Changing a nanobody against a YbgC/FadM family thioesterase

The target is a YbgC/FadM family acyl-CoA thioesterase from Actinomycetota.

Target sequence: MAPLRWTFRVRYHECDPQGIVFNAHYVTYFDMTVAEMMREAFPEGGYFGMIETHGVDFVVAELNVRFLASARYDDELELAAEITAVGTTSMQIKVTASRAGELLAEGALRYVWVDAKTWKKTPIPETVLAALEPFRGA

Starting nanobody, numbered sequentially: EVQLVESGGGLVQPGGSLRLSCVGSGRTDNVHSTGWYRQAPGQEPEFLARINTRGYILYADSVKGRFTISRDLAKSTVYLQMDYLKPEDTAVYYCNAGIRFVIELAWGQGTQVTVSS

All structures and binding effects here are computed, and none are measured.

The first variant is Y56T, in the nanobody's CDR2, where the tyrosine lies against the target's F48, I51 and E52. The change is predicted to weaken binding, so the starting design remains the running best. No reliable pose emerges, but threonine may be a poor substitute for a ring that spans three helix residues.

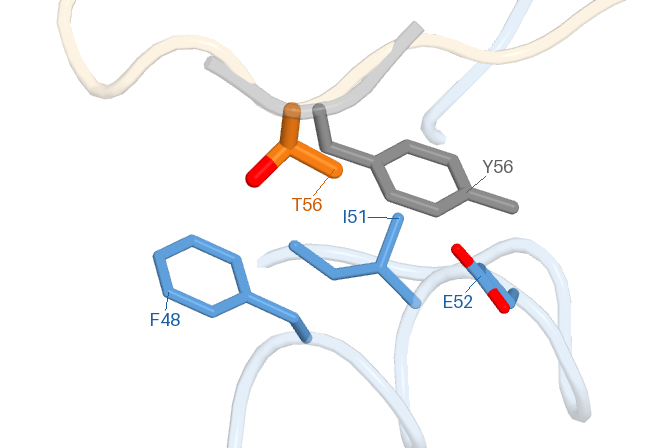
Y56T beside the target's F48, I51 and E52, with the old side chain gray, the new one orange and target residues blue. Throughout, dashed lines are the polar contacts of just the one model drawn; the text counts only contacts that most of the models share.

R50P replaces a CDR2 arginine that hydrogen-bonds to the backbone of the target's K117. Computed binding goes down, with no dependable pose, and R50 stays. Proline cannot donate that bond and may also distort the binder's backbone.

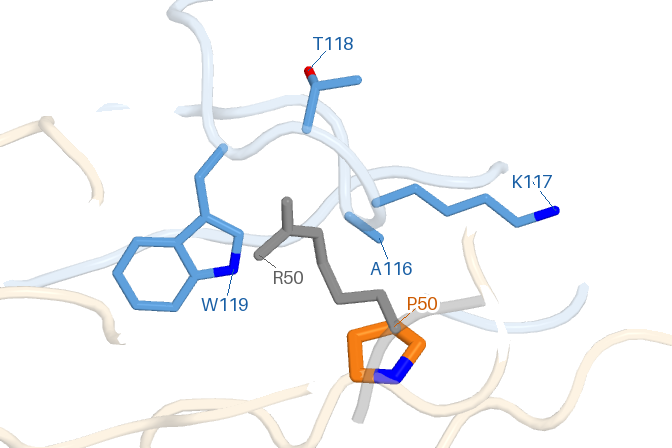
R50P with target residues A116 through W119.

H32F/Y56A changes two loops. In CDR1, H32 hydrogen-bonds to the target's D57 and rests on V59 and W119, while the binder's Y56 covers F48, I51 and E52. The pair is expected to enhance affinity and becomes the running best. F32 gives up the hydrogen bond but keeps V59 and W119, and A56 touches only F48. The binder's S33 and R50 now also meet W119, and R50 gains a bond to the A116 backbone. Phenylalanine plausibly suits its greasy neighbors better than histidine, though neither change is tested alone.

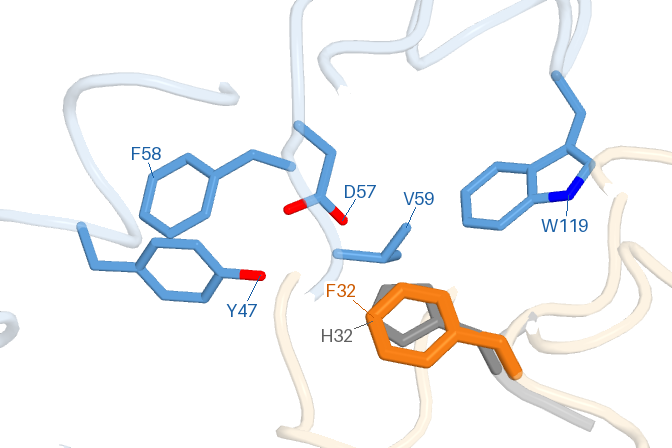
H32F with the target's Y47, D57, F58, V59 and W119.

In CDR3, L105Y swaps out a leucine that sits against the target's W119. This is predicted to destabilize the complex severely and is dropped. The pose is uncertain, but a rigid ring may not fit where leucine does.

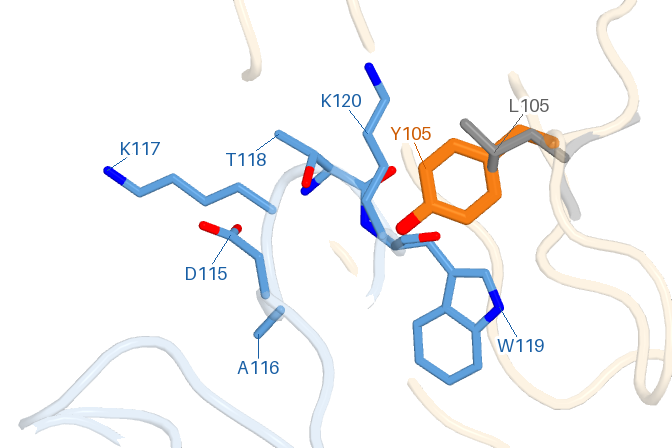
L105Y laid onto the earlier design's pose, with target residues D115 through K120.

L105Q replaces the same leucine beside the target's W119. Computed binding hardly moves, and the running best keeps L105. Glutamine holds the W119 contact and hydrogen-bonds to the T118 backbone, while the binder's R50 loses its bond to K117. The position seems to accept a flexible polar side chain.

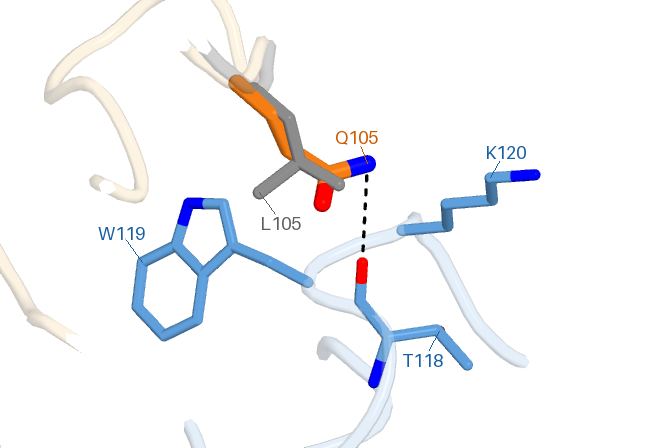
L105Q with the target's T118, W119 and K120.

G98L adds a side chain to a CDR3 glycine that just grazes the target's W119. It is expected to hurt badly and is discarded. With no convincing pose, the reason is a guess: leucine may crowd the tryptophan, or the loop may need glycine's flexibility.

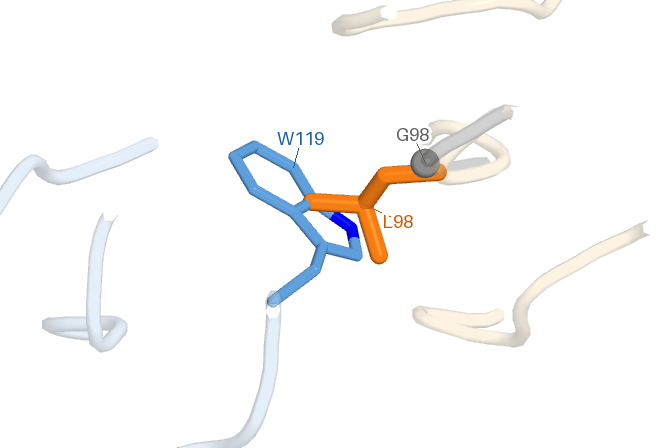
G98L laid onto the earlier design's pose, beside the target's W119.

G55P/I99V alters two binder residues at the fringe, with G55 brushing the target's F48 and I99 brushing W119. The variant is predicted to weaken binding and is set aside, without a trustworthy pose. Proline could strain the CDR2 turn, but the two effects cannot be separated.

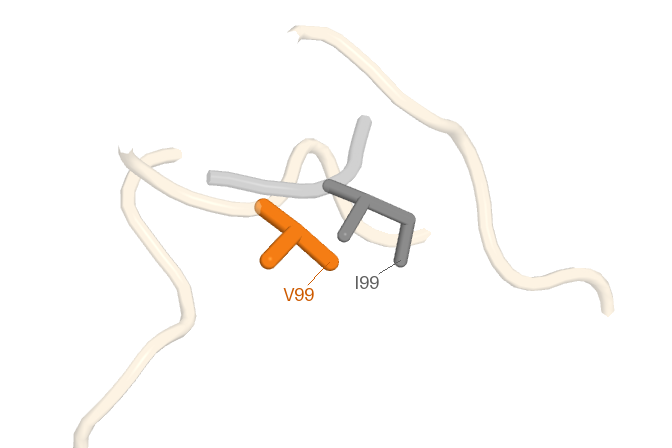
I99V, with no target residue near enough to draw.

R54Y replaces a CDR2 arginine that both hydrogen-bonds to and leans on the target's Y47. Computed binding goes up, making this the running best. The new ring lies against both Y47 and F48, the binder's L58 picks up E52, and its R50 lets go of K117. An aromatic side chain probably matches this aromatic stretch of helix better than a charged one.

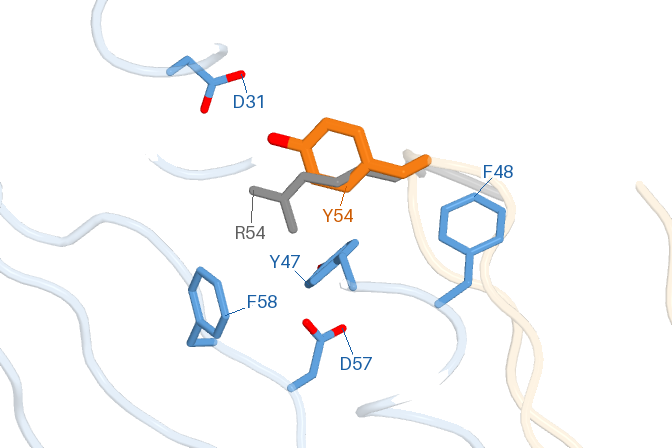
R54Y with the target's D31, Y47, F48, D57 and F58.

I99L rearranges the CDR3 side chain that only skims the target's W119. The change is predicted to stabilize the complex and is carried forward. L99 hydrogen-bonds to W119 through its own backbone. The binder's R50 regains its bond to K117, while L58 loses touch with that lysine. Moving the branch point away from the main chain may let the loop settle closer to the tryptophan.

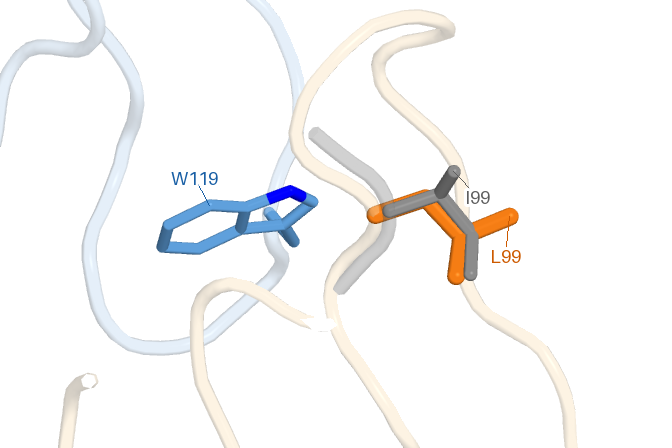
I99L beside the target's W119.

R50Y/A56V/L99T changes three contacts. The binder's R50 bonds to the target's A116 and K117 backbone and rests on W119, A56 touches F48, and L99 makes its backbone bond to W119. The combination is expected to reduce affinity sharply and is not kept. No pose is reliable enough to assign blame, though losing the arginine's hydrogen bonds is a reasonable suspect.

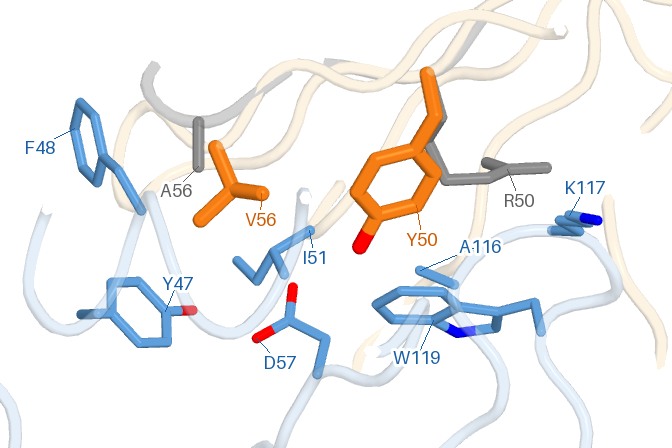
R50Y and A56V laid onto the earlier design's pose, with target residues including F48, A116, K117 and W119.

Y54R puts arginine back in place of the binder tyrosine lying on the target's Y47. Computed binding falls, so Y54 stays. The arginine forms a salt bridge with D31 and both touches and hydrogen-bonds to Y47, which looks attractive on paper. A charge pair must pay for shedding water, however, and here it may be worth less than ring against ring.

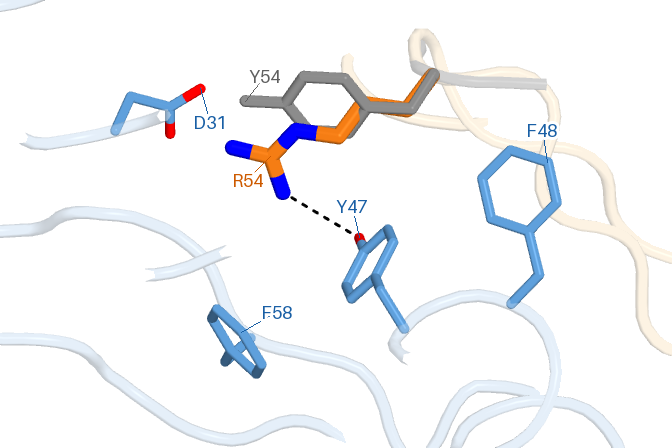
Y54R with the target's D31, Y47, F48 and F58.

G55R/L58E introduces two charges into CDR2, where G55 grazes the target's F48 and L58 contacts E52 and A116. The pair is predicted to weaken binding greatly, gives no dependable pose and is dropped. Glutamate could be repelled by the target's E52, and losing the glycine could upset the turn.

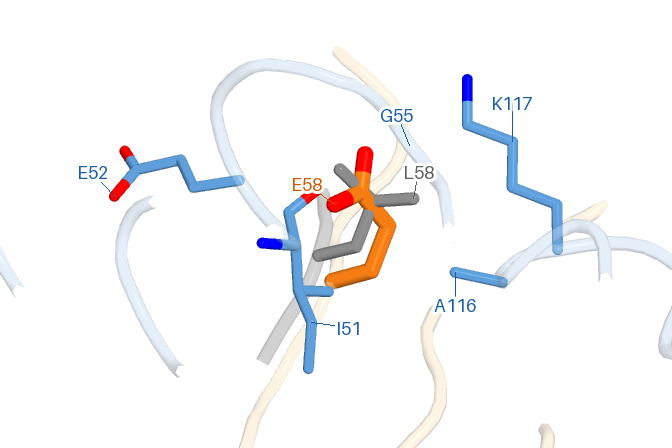
L58E with the target's I51, E52, G55, A116 and K117.

Y54R/G55Y replaces the binder's ring on the target's Y47 and the neighboring glycine that skims F48. This is expected to hurt a great deal, and the running best stands. R54 again pairs with D31 and touches Y47, but Y55 finds no lasting partner. The loss exceeds that of Y54R alone, suggesting that the turn prefers glycine.

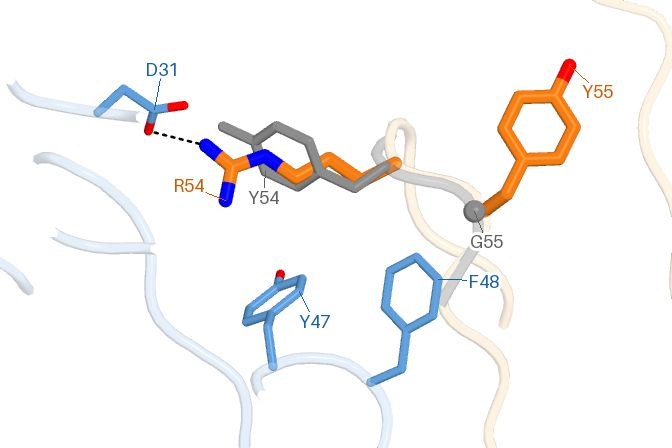
Y54R and G55Y with the target's D31, Y47 and F48.

E104G removes a CDR3 glutamate with only a glancing contact to the target's W119. Predicted binding is essentially unchanged, and the change is not adopted. Glycine is just as peripheral, although the binder's Y54 gains a hydrogen bond to D31. The glutamate apparently contributes little.

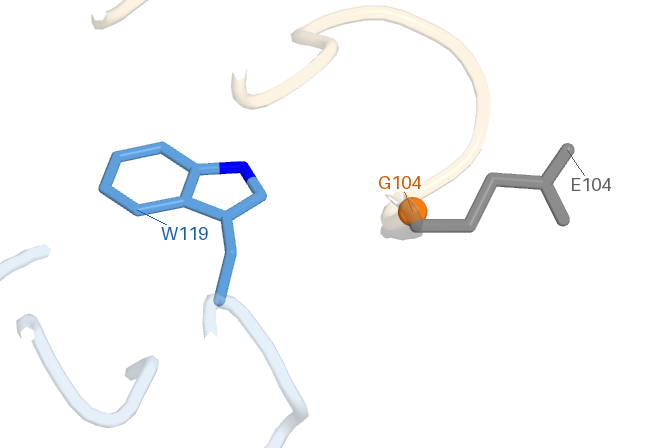
E104G beside the target's W119.

Y54N exchanges the binder tyrosine on the target's Y47 for a small amide. Computed binding drops steeply, no credible pose is found, and Y54 is retained. Asparagine has neither tyrosine's broad face nor arginine's reach, which may explain why it fares worst of the three.

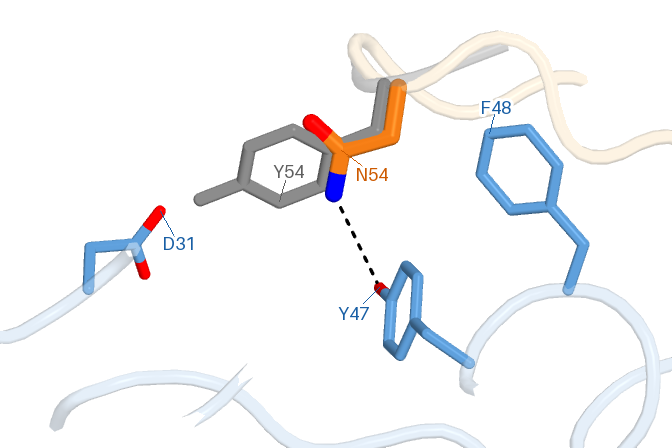
Y54N with the target's D31, Y47 and F48.

S33K lengthens a CDR1 serine that nestles against the target's W119. It is predicted to destabilize the complex strongly and is discarded. The pose is unresolved, but a long, charged side chain probably has no room there.

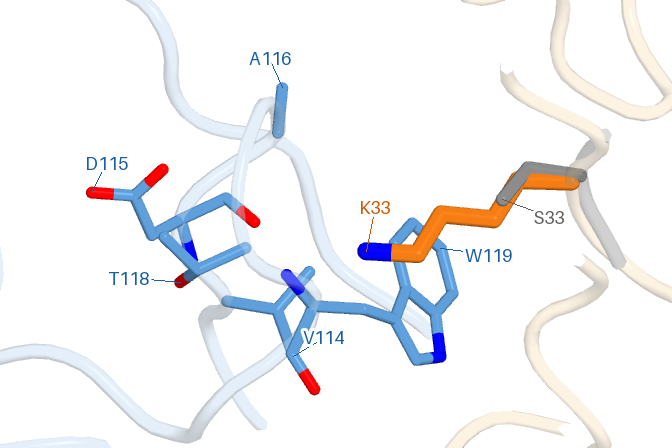
S33K laid onto the earlier design's pose, with the target's V114, D115, A116, T118 and W119.

N52V/A56M changes the CDR2 asparagine that hydrogen-bonds to the target's Y47 and D57, along with the alanine on F48. Affinity is expected to fall substantially, and neither change is kept. There is no firm pose to inspect. Valine's side chain cannot make those bonds, though methionine may share the blame.

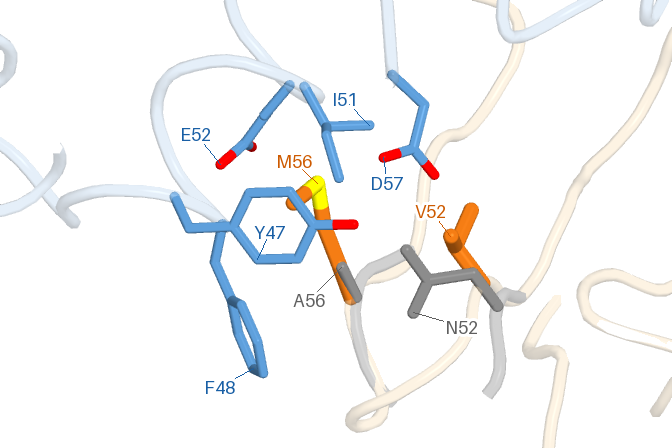
N52V and A56M laid onto the earlier design's pose, with the target's Y47, F48, I51, E52 and D57.

R100V/E104G/L105Q reworks CDR3, where R100 grazes the target's V59, E104 grazes W119 and L105 rests on W119. Together they are predicted to strengthen binding and become the running best. V100 sits against V59, G104 stays peripheral, and Q105 keeps W119 while bonding to the T118 backbone. The binder's L58 regains K117, and R50 loses its bond there. E104G and L105Q each made little difference alone, so the valine pairing is a tempting explanation, but R100V is never isolated and the three may cooperate.

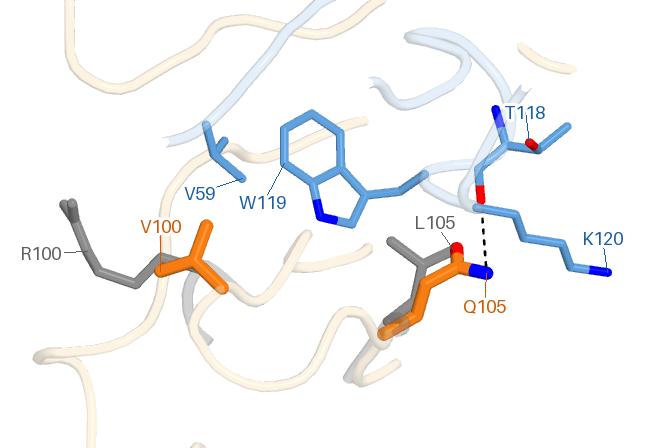
L105Q and R100V with the target's V59, T118, W119 and K120.

That variant is the best overall, carrying H32F/R54Y/Y56A/I99L/R100V/E104G/L105Q. Its modelled interface is confident, and it is predicted to bind far better than the start.

Final nanobody: EVQLVESGGGLVQPGGSLRLSCVGSGRTDNVFSTGWYRQAPGQEPEFLARINTYGAILYADSVKGRFTISRDLAKSTVYLQMDYLKPEDTAVYYCNAGLVFVIGQAWGQGTQVTVSS

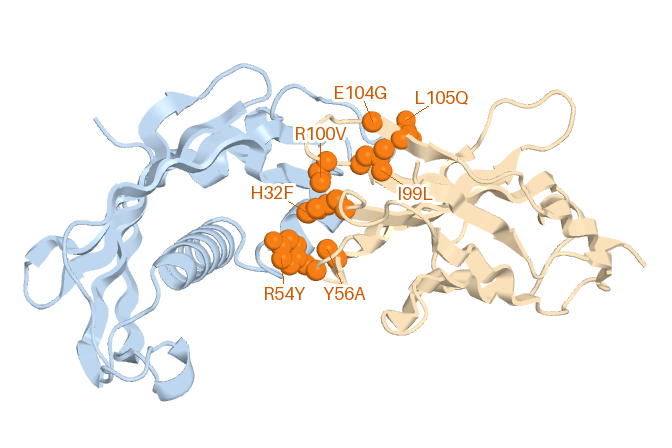
The final complex, with the target pale blue, the binder pale orange and side chains that differ from the start as orange spheres.

The predictions favor a binder that surrounds the target's W119, here using F32, S33, R50, L99, I103 and Q105. Nonpolar side chains suit the neighboring strands, with the binder's F32 and V100 on V59 and its I103 on V114. The backbone of the target's A116 to T118 loop takes hydrogen bonds from the binder's R50, Q105 and framework Y37, while framework F47 lies against K117.

At the target's Y47 and F48, the predictions favor an aromatic ring at binder position 54, even over a salt bridge to D31. They also support keeping asparagine at 52 for its bonds to Y47 and D57, and leucine at 58 beside E52. Alanine serves at 56, though that position and 52 and 58 are judged largely from combined changes.

The things to avoid, by these predictions, are large side chains at binder positions 33 and 98, tyrosine at 105, a short polar residue at 54, and replacing R50 or the binder's G55.